# Refining a minibinder against a YHS domain-containing protein

The target is a YHS domain-containing protein from Rhodocytophaga aerolata, and the sequence used may represent just one domain. Its site spans several helices, strands and loops, mixing charged side chains with aromatic and aliphatic ones.

Target sequence: MERKLAILVADLAGYTALTEAHGSFSAAQIVDKYLQIVNNSLTGSSRLVERVGDEVVIIAEIARDLVETALRLRQLANEENNFLAIHAGIHIGDLLERNGSFFGTAINLASRIASISKGGQILCSASIIKEVAEASNIEFTCLGEVSFKNLRTKIELFEIKAEPHLLPPHIDPVCRMLVLPNQAIHCQHEGKMYYFCSGECQTLFVSSPKDFASAHEDETIGS

Starting minibinder, a helical protein of 65 residues: MKEERLRRKARRHARYFRLWARRARAEGLTDEEIAAAKADELLENGVLEDEELAEIMRRAYREIL

Modelled complex:
Amino acid sequence: MERKLAILVADLAGYTALTEAHGSFSAAQIVDKYLQIVNNSLTGSSRLVERVGDEVVIIAEIARDLVETALRLRQLANEENNFLAIHAGIHIGDLLERNGSFFGTAINLASRIASISKGGQILCSASIIKEVAEASNIEFTCLGEVSFKNLRTKIELFEIKAEPHLLPPHIDPVCRMLVLPNQAIHCQHEGKMYYFCSGECQTLFVSSPKDFASAHEDETIGS
Amino acid sequence: MKEERLRRKARRHARYFRLWARRARAEGLTDEEIAAAKADELLENGVLEDEELAEIMRRAYREIL
């Protein structure tokens, strides 16, 4: 029962930083909210088939349904108060269904694609472009070819573009939570502005500004 | 397959995890204690579904340290 399916792997960006800054109670609330958002994002033939930690695997028989699910997932997450950004990767490949579970290297590849995305970024392989090429409402940016360990061929990656008229939220450099673009809690360090979800995170930042600024820049620069 | 995905997630956290680990070491915790505490926290707050996944993450965090 091997068949070609569209595969979305998504997880929360910055969960570790959140738990260190705000503790387990806040983190548990975010996990519950995340699962609600995931369920509310499913459209068309898309369905949730696996969860390992905060990493979810969603499949669809129709690739457009999966892309729409990914866009809805990002939208709902970005609209949620005091929440984290989503990392997402999409691929089309063969899966074997057995005892209600799905198996195949295609899930691992989708997971690898997701792992190199930045918070709020949805990445996909070229196989998705072929299946949704007629959708004039979805714009893609070519990111070039990427090599993955133990994979002989390079994978051409694309980003599914964000809506250009929406202001992107800031990300708190301490806890990684999304912060409104005009948030009043902020400070400057080495000529750059940093925004915080709370005075508590600002206080932590100023106690070790180089450490948090460096970690934040690594997440936003993308390597 | 699940183990590889969890290890990849731990490595993705590595920058922030090491940053917070330095603070824990200053308080006297060993690397084994730090890795175990983080994995146990993820299990307790529902991020990890069971002890098998927690053990994988415990080892992955220890490798990062």

Every structure here is a computer model, and every effect on binding is predicted from those models rather than measured. Mutations are always in the binder, and each step is compared with the best design so far.

## E4F, K38L and L42F

What does a more hydrophobic surface do? Binder Glu4 grazes target Asn108, Lys38 hydrogen-bonds to target Thr19 and forms a salt bridge with target Glu20, and Leu42 rests on target Tyr15.

Predicted affinity falls, and the starting design stays. Phe4 still only grazes the target, Leu38 lies against target Thr16 and Thr19, and Phe42 covers target Tyr15 and Thr19. Losing the Lys38 salt bridge may outweigh the added packing, though no mutation is tested alone.

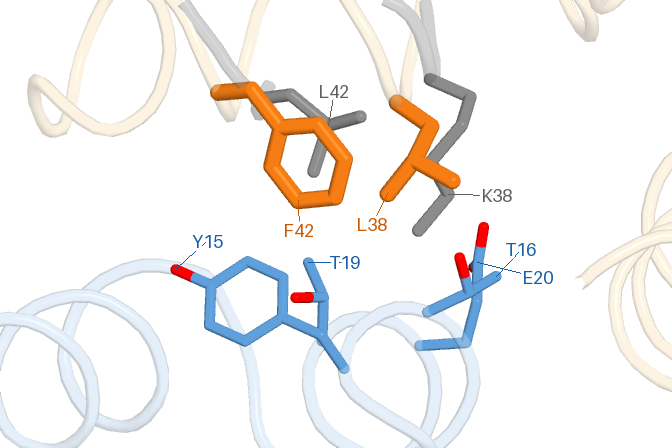
K38L and L42F near target Tyr15, Thr16, Thr19 and Glu20, with old side chains gray, new ones orange and target residues blue. Here and below, any dashes link polar atoms that lie close in one sampled model; only those that persist from model to model count as bonds in the text.

## K9R, Y16F and R23L

How does the first helix take these substitutions? Binder Lys9 pairs with target Asp11 and Asp54, while Arg23 hydrogen-bonds to target Ser208. Binder Tyr16 sits among target Ala17, Pro173, Arg176 and Ala215 and bonds to the Pro173 backbone.

The variant comes out far behind in the prediction, with no reliable placement on the target. Phenylalanine lacks tyrosine's hydrogen-bonding hydroxyl, which is one possible cause among several.

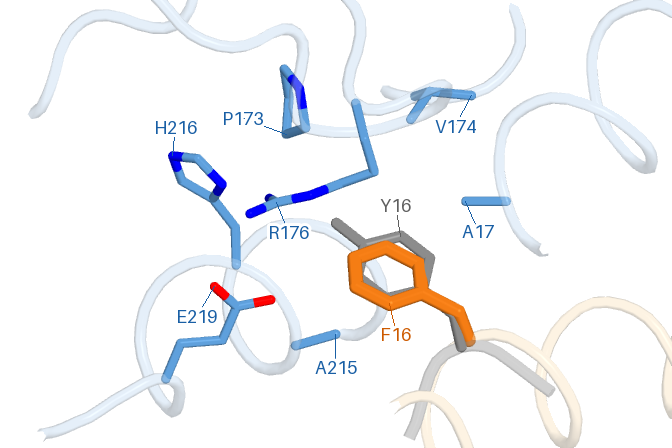
Y16F beside target Ala17, Pro173, Arg176 and Ala215.

## Y16W, E41L and N45V

Is there room for a larger ring at binder position 16, along with a less polar second helix? Tyr16 bonds to the target's Pro173 backbone. Binder Glu41 touches target Thr19 and bonds to Ser24, close to the like-charged Glu20, while binder Asn45 meets target Ser24 and Ala28.

Predicted affinity is much lower, and the model finds no convincing pose. Tryptophan's bulk or the loss of polar groups could be responsible.

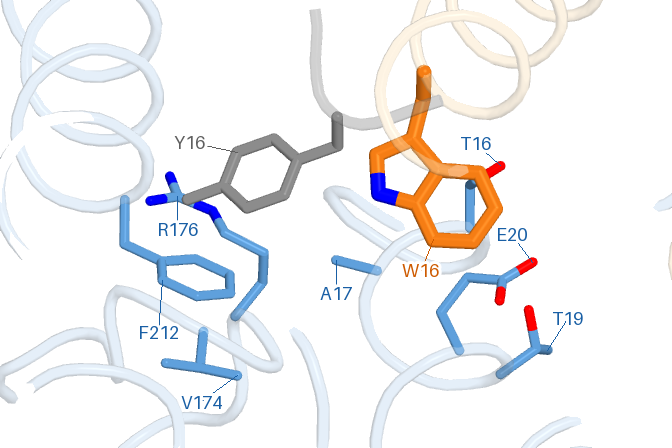
Y16W laid onto the earlier design's pose, near target Thr16, Ala17, Arg176 and Phe212.

## L19P

What happens with a proline in the first helix? Binder Leu19 leans on target Asp211 and Phe212.

Predicted affinity is about the same, so the leucine stays. Pro19 keeps both partners and adds target Ala215, while binder His13 loses its hydrogen bond to target Thr16. Proline usually strains a helix, but the modelled gains and losses may cancel.

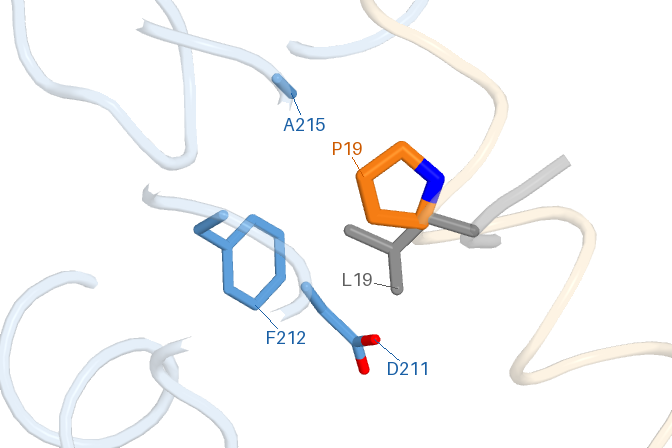
L19P against target Asp211, Phe212 and Ala215.

## R12Q, F17S and V47Q

How do neutral polar side chains fare at these positions? Binder Arg12 forms a salt bridge with target Asp11 and contacts His87 and Ser115. Binder Phe17 touches target Thr16, and Val47, in a loop, lies on target Tyr15 and Gly53.

The modelled interaction gets much weaker, and no trustworthy pose emerges. Stripping away hydrophobic packing at positions 17 and 47 is a plausible cause, but the effects cannot be separated.

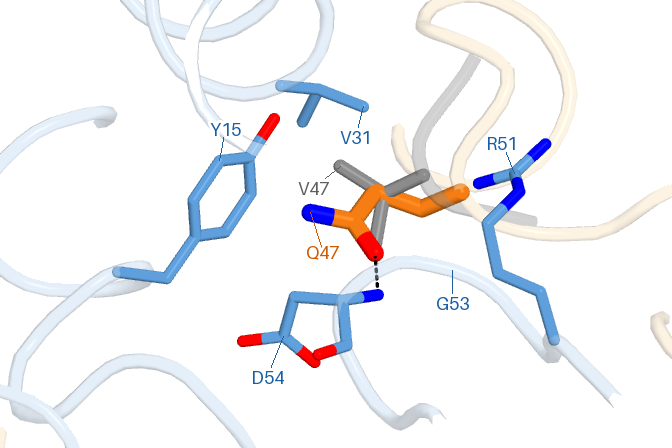
V47Q near target Tyr15, Val31, Gly53 and Asp54.

## R5T, W20F and E41D

What follows from shrinking these side chains? Binder Arg5 forms salt bridges with target Glu50 and Glu55, Trp20 lies on target Glu20 and Phe212, and Glu41 bonds to target Ser24.

Predicted affinity drops sharply, and the binder's placement becomes uncertain. Threonine has neither arginine's reach nor its charge, so the acidic pair probably goes unpartnered, although the other mutations may contribute.

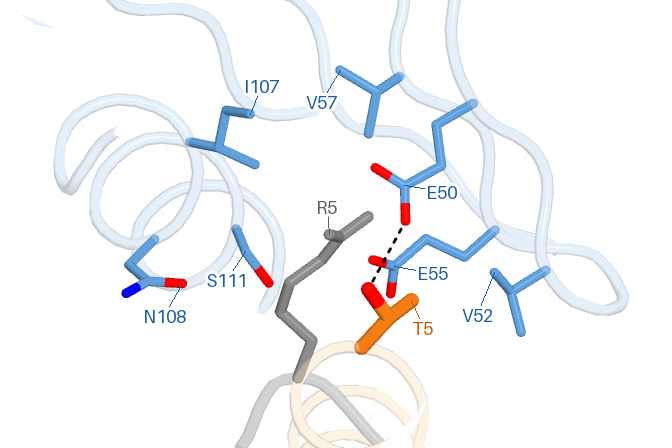
R5T near target Glu50, Val52 and Glu55.

## E49Q

What does swapping an acid for its amide do in the binder's loop? Glu49 forms a salt bridge with target Arg51 and hydrogen-bonds to the backbone of target Gly53.

The modelled interaction gets stronger, and E49Q is carried forward. Gln49 lies along target Arg51 and bonds to the backbones of both Arg51 and Gly53. An amide can donate as well as accept hydrogen bonds, which may suit this exposed backbone better than a charge does.

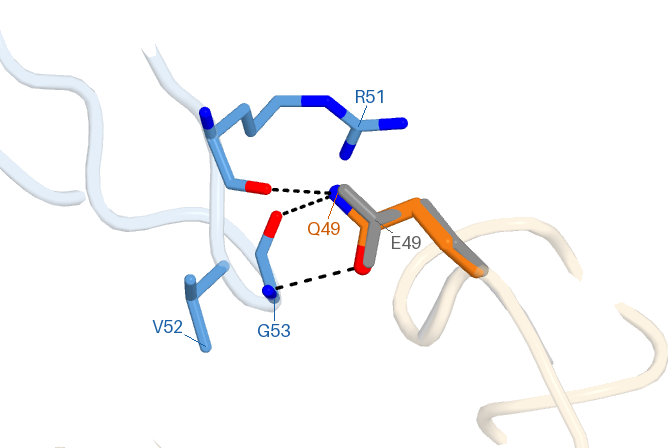
E49Q beside target Arg51, Val52 and Gly53.

## R12Y

Would an aromatic ring suit binder position 12? In the best design so far, Arg12 rests on target His87 and Ser115 and bonds to the Ser115 backbone.

Predicted affinity is lower, and arginine is retained. Tyr12 touches the same residues but bonds to the backbone of target Ser117 instead. A rigid ring may fit this polar spot less well, though such similar contacts explain little.

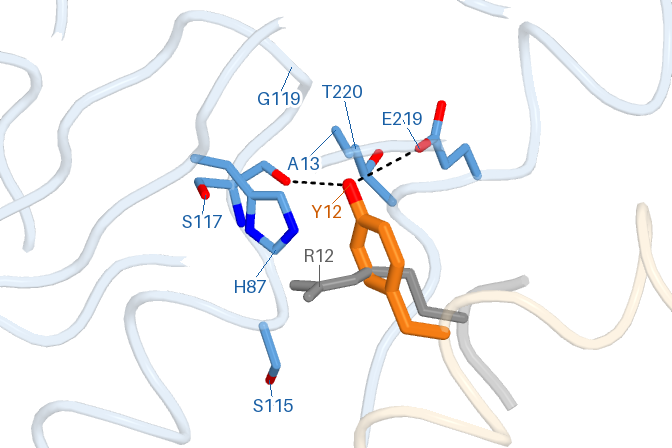
R12Y near target His87, Ser115 and Ser117.

## R15Y, N45K and Q49Y

How does the interface respond to new tyrosines and a lysine? Binder Arg15 bonds to the backbone of target Ala213, Asn45 touches target Ala28, and Gln49 bonds to the backbones of target Arg51 and Gly53.

This variant falls far behind in the prediction and has no dependable pose. Removing the Gln49 amide may matter, as may taking a positive charge away from an acidic stretch of the target.

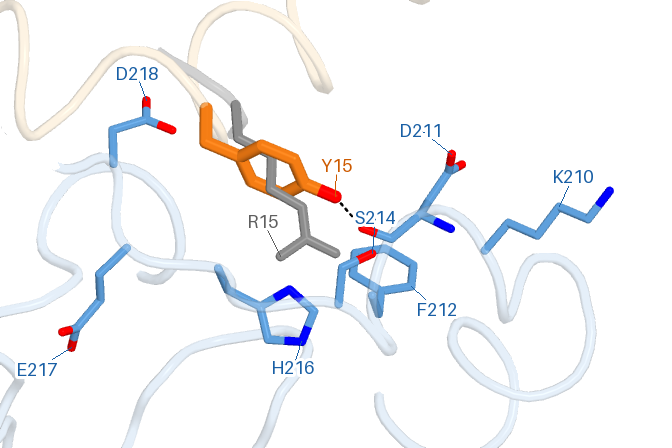
R15Y near target Asp211, Ser214, Glu217 and Asp218.

## R12Q, E41Q and V47L

What if two charged residues become glutamine and the loop's valine grows? Binder Arg12 contacts target His87 and Ser115, Glu41 bonds to target Ser24, and Val47 lies on target Tyr15 and Val31.

Predicted affinity rises, and all three mutations are kept. Gln12 only brushes the target, and Gln41 rests on target Thr19. Leu47 keeps valine's partners, adds target Asp54 and makes a backbone hydrogen bond to target Arg51. Fuller packing and less negative charge near target Glu20 may both help. R12Q evidently can be tolerated, which points toward F17S or V47Q in its earlier combination.

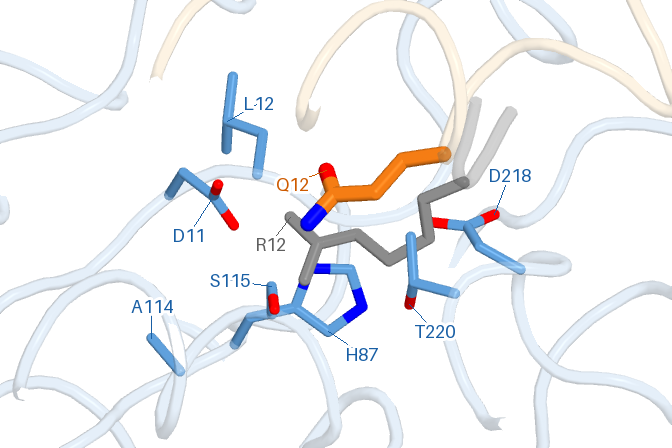
R12Q near target Asp11, His87, Ser115 and Asp218.

## K2D, K9V and N45L

How does replacing two lysines and an asparagine play out? Binder Lys2 touches target Val52, and Asn45 meets target Ser24 and Ala28. Binder Lys9 pairs with target Asp11 and Asp54 and bonds to the Leu12 backbone.

The modelled interaction is far weaker, with no settled pose. Valine cannot replace lysine's salt bridges, and Asp2 brings negative charge toward an acidic region, so electrostatics is a reasonable suspect.

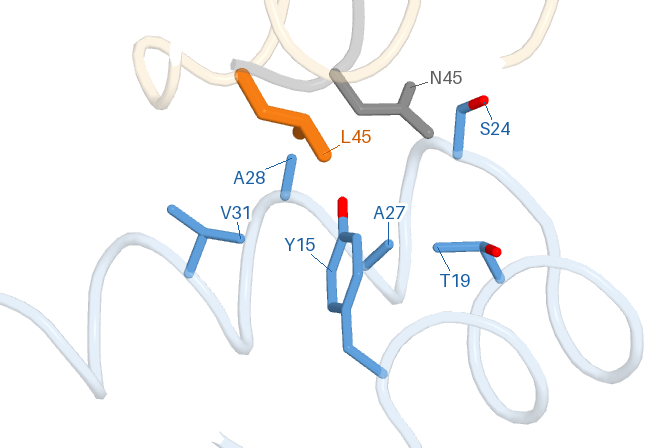
N45L among target Tyr15, Ser24, Ala27 and Ala28.

## Q49D

What does a short acid do at binder position 49? Gln49 lies against target Arg51 and bonds to the backbone of target Gly53.

Predicted affinity falls steeply, so glutamine remains. Asp49 forms a salt bridge with target Arg51 but gives up the backbone bond, and binder Arg5 and Leu53 lose contact with target Val52. Both acids now trail glutamine despite pairing with the arginine, suggesting that fit along this strand matters more than charge pairing.

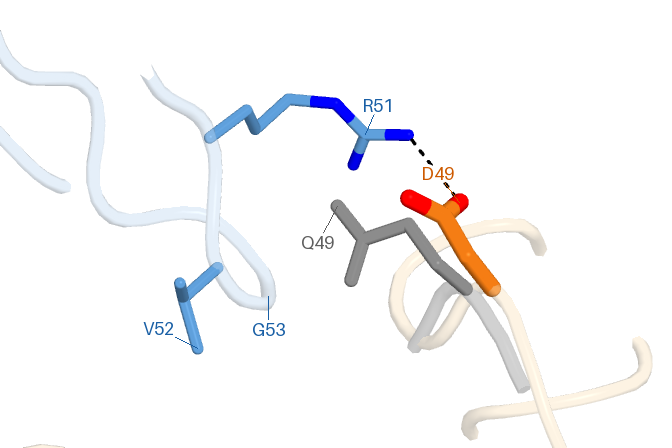
Q49D beside target Arg51, Val52 and Gly53.

## R8Q, R15E and L42S

What comes of replacing two arginines and a leucine? Binder Arg8 bonds to target Asn108 and Ser111 but sits near the like-charged Arg112. Binder Arg15 bonds to target Ser214 and the Asp211 backbone, and Leu42 rests on target Tyr15.

Predicted affinity is far lower, and the model cannot place the binder with confidence. Any relief of repulsion at position 8 may be outweighed by putting an acid near target Asp211 and uncovering target Tyr15.

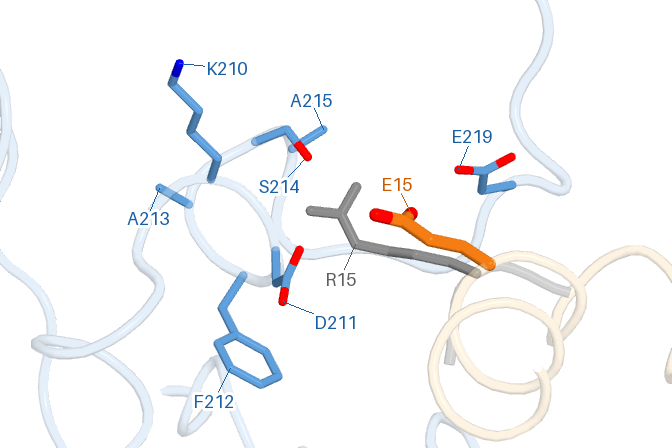
R15E laid onto the earlier design's pose, near target Lys210, Asp211, Ser214 and Glu219.

## W20Y, L42F and L53E

What is the effect of one change in each helix? Binder Trp20 lies on and bonds to target Glu20, Leu42 touches target Tyr15, and Leu53 touches target Val52.

The variant comes out ahead in the prediction and becomes the best design so far. Tyr20 stays on target Glu20, while Phe42 spreads across target Tyr15, Thr16 and Thr19. Glu53 still touches target Val52 and bonds to the target's Gly53 backbone as binder Gln49 lets go of it. Binder Asn45 also gains a bond to target Tyr15. Broader packing and the new bonds plausibly contribute, but L42F also appeared in a variant predicted to be weaker and cannot take the credit alone.

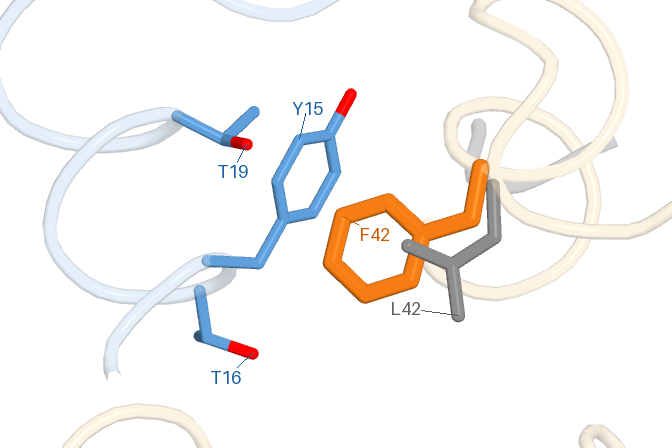
L42F against target Tyr15, Thr16 and Thr19.

## Y16L, Y20Q and G46Y

What happens when two tyrosines go and another enters the loop? Binder Tyr16 contacts target Thr16, Ala17, Arg176 and Phe212 and bonds to the Pro173 backbone. Binder Tyr20 lies on target Glu20, and the Gly46 backbone bonds to target Arg51.

The modelled interaction weakens greatly. Leu16 reaches only target Thr16 and Ala17, although Gln20 bonds to target Glu20 and Tyr46 preserves the backbone bond. Binder Arg22 and Lys38 lose their salt bridges. Tyr16 may therefore act as an anchor that holds other contacts in place.

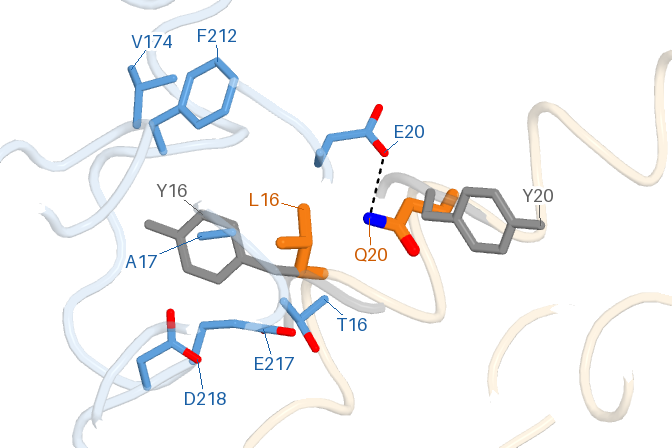
Y16L and Y20Q near target Thr16, Ala17, Glu20 and Phe212.

## Q41F

How does a ring fare at binder position 41? Gln41 rests on target Thr19 and hydrogen-bonds to target Ser24.

Predicted affinity is much lower, and glutamine stays. Phe41 touches target Thr19, Ser24 and Ala27, but the hydrogen bond disappears, as does the one between binder Asn45 and target Tyr15. The ring probably disturbs a polar arrangement worth more than the extra packing.

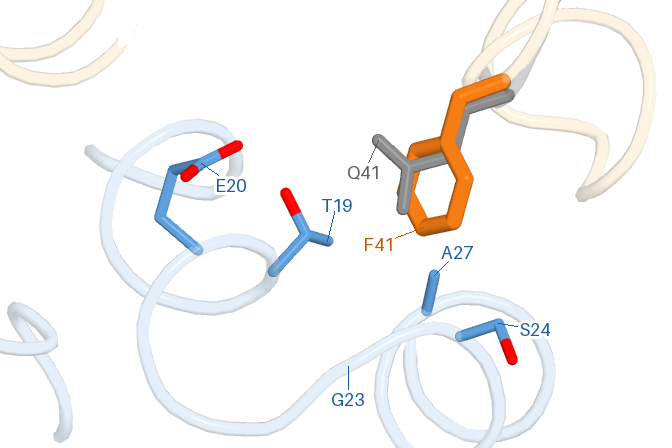
Q41F near target Thr19, Ser24 and Ala27.

## E53F

Does the third helix favor an aromatic residue here? Binder Glu53 touches target Val52 and bonds to the backbone of target Gly53.

The variant lands far behind in the prediction and is dropped. Phe53 still touches target Val52, and binder Gln49 takes back the bond to target Gly53, but binder Leu47 loses its backbone bond to target Asp54. The bulky ring may shift the loop out of position.

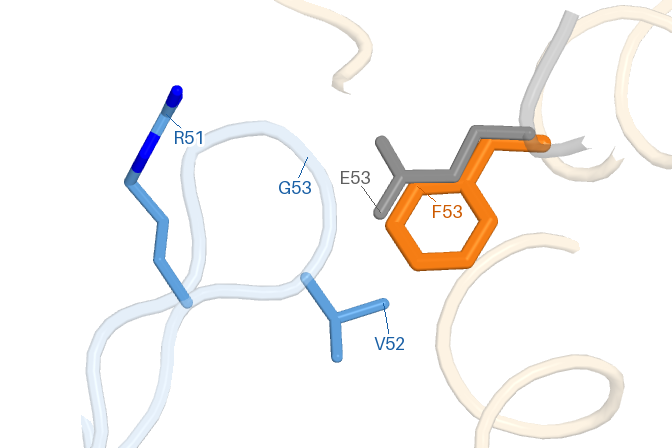
E53F beside target Arg51, Val52 and Gly53.

## What this target wants from a binder

The best design overall carries R12Q, W20Y, E41Q, L42F, V47L, E49Q and L53E. Its predicted affinity is far higher than that of the starting design, and its interface is modelled with confidence.

Final sequence: MKEERLRRKARQHARYFRLYARRARAEGLTDEEIAAAKADQFLENGLLQDEEEAEIMRRAYREIL

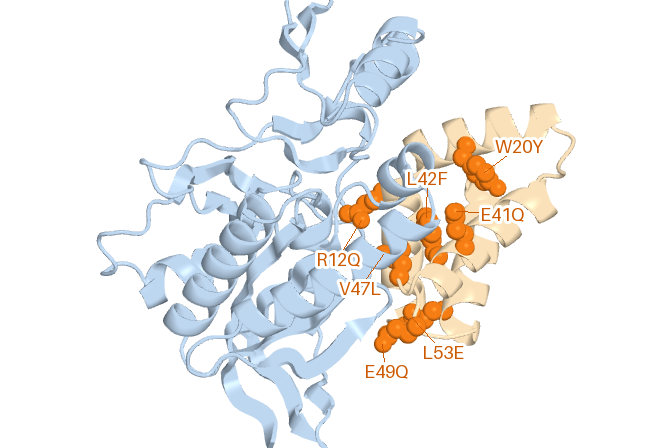
The final complex, with the target pale blue, the binder pale orange and side chains that differ from the start as orange spheres.

Along the first helix, the predictions favor positive side chains facing the target's acids: binder Arg5 at target Glu50 and Glu55, Lys9 at target Asp11 and Asp54, and Arg15 and Arg22 around target Asp211. Binder Lys38, from the second helix, pairs with target Glu20. They also favor tyrosine at binder position 16, where it combines ring packing with a bond to the target's Pro173 backbone, and hydrophobic Phe42 and Leu47 around target Tyr15. These preferences rest on combined mutations, so each is tentative.

Single mutations give the clearest guidance. The predictions favor glutamine at binder position 49 along target Arg51, glutamine at 41 beside target Ser24, and glutamate at 53 against the target's Gly53 backbone. They disfavor an acid at 49, even though it forms a salt bridge, and aromatic rings at 12, 41 and 53, where the preferred side chains are flexible and able to hydrogen-bond.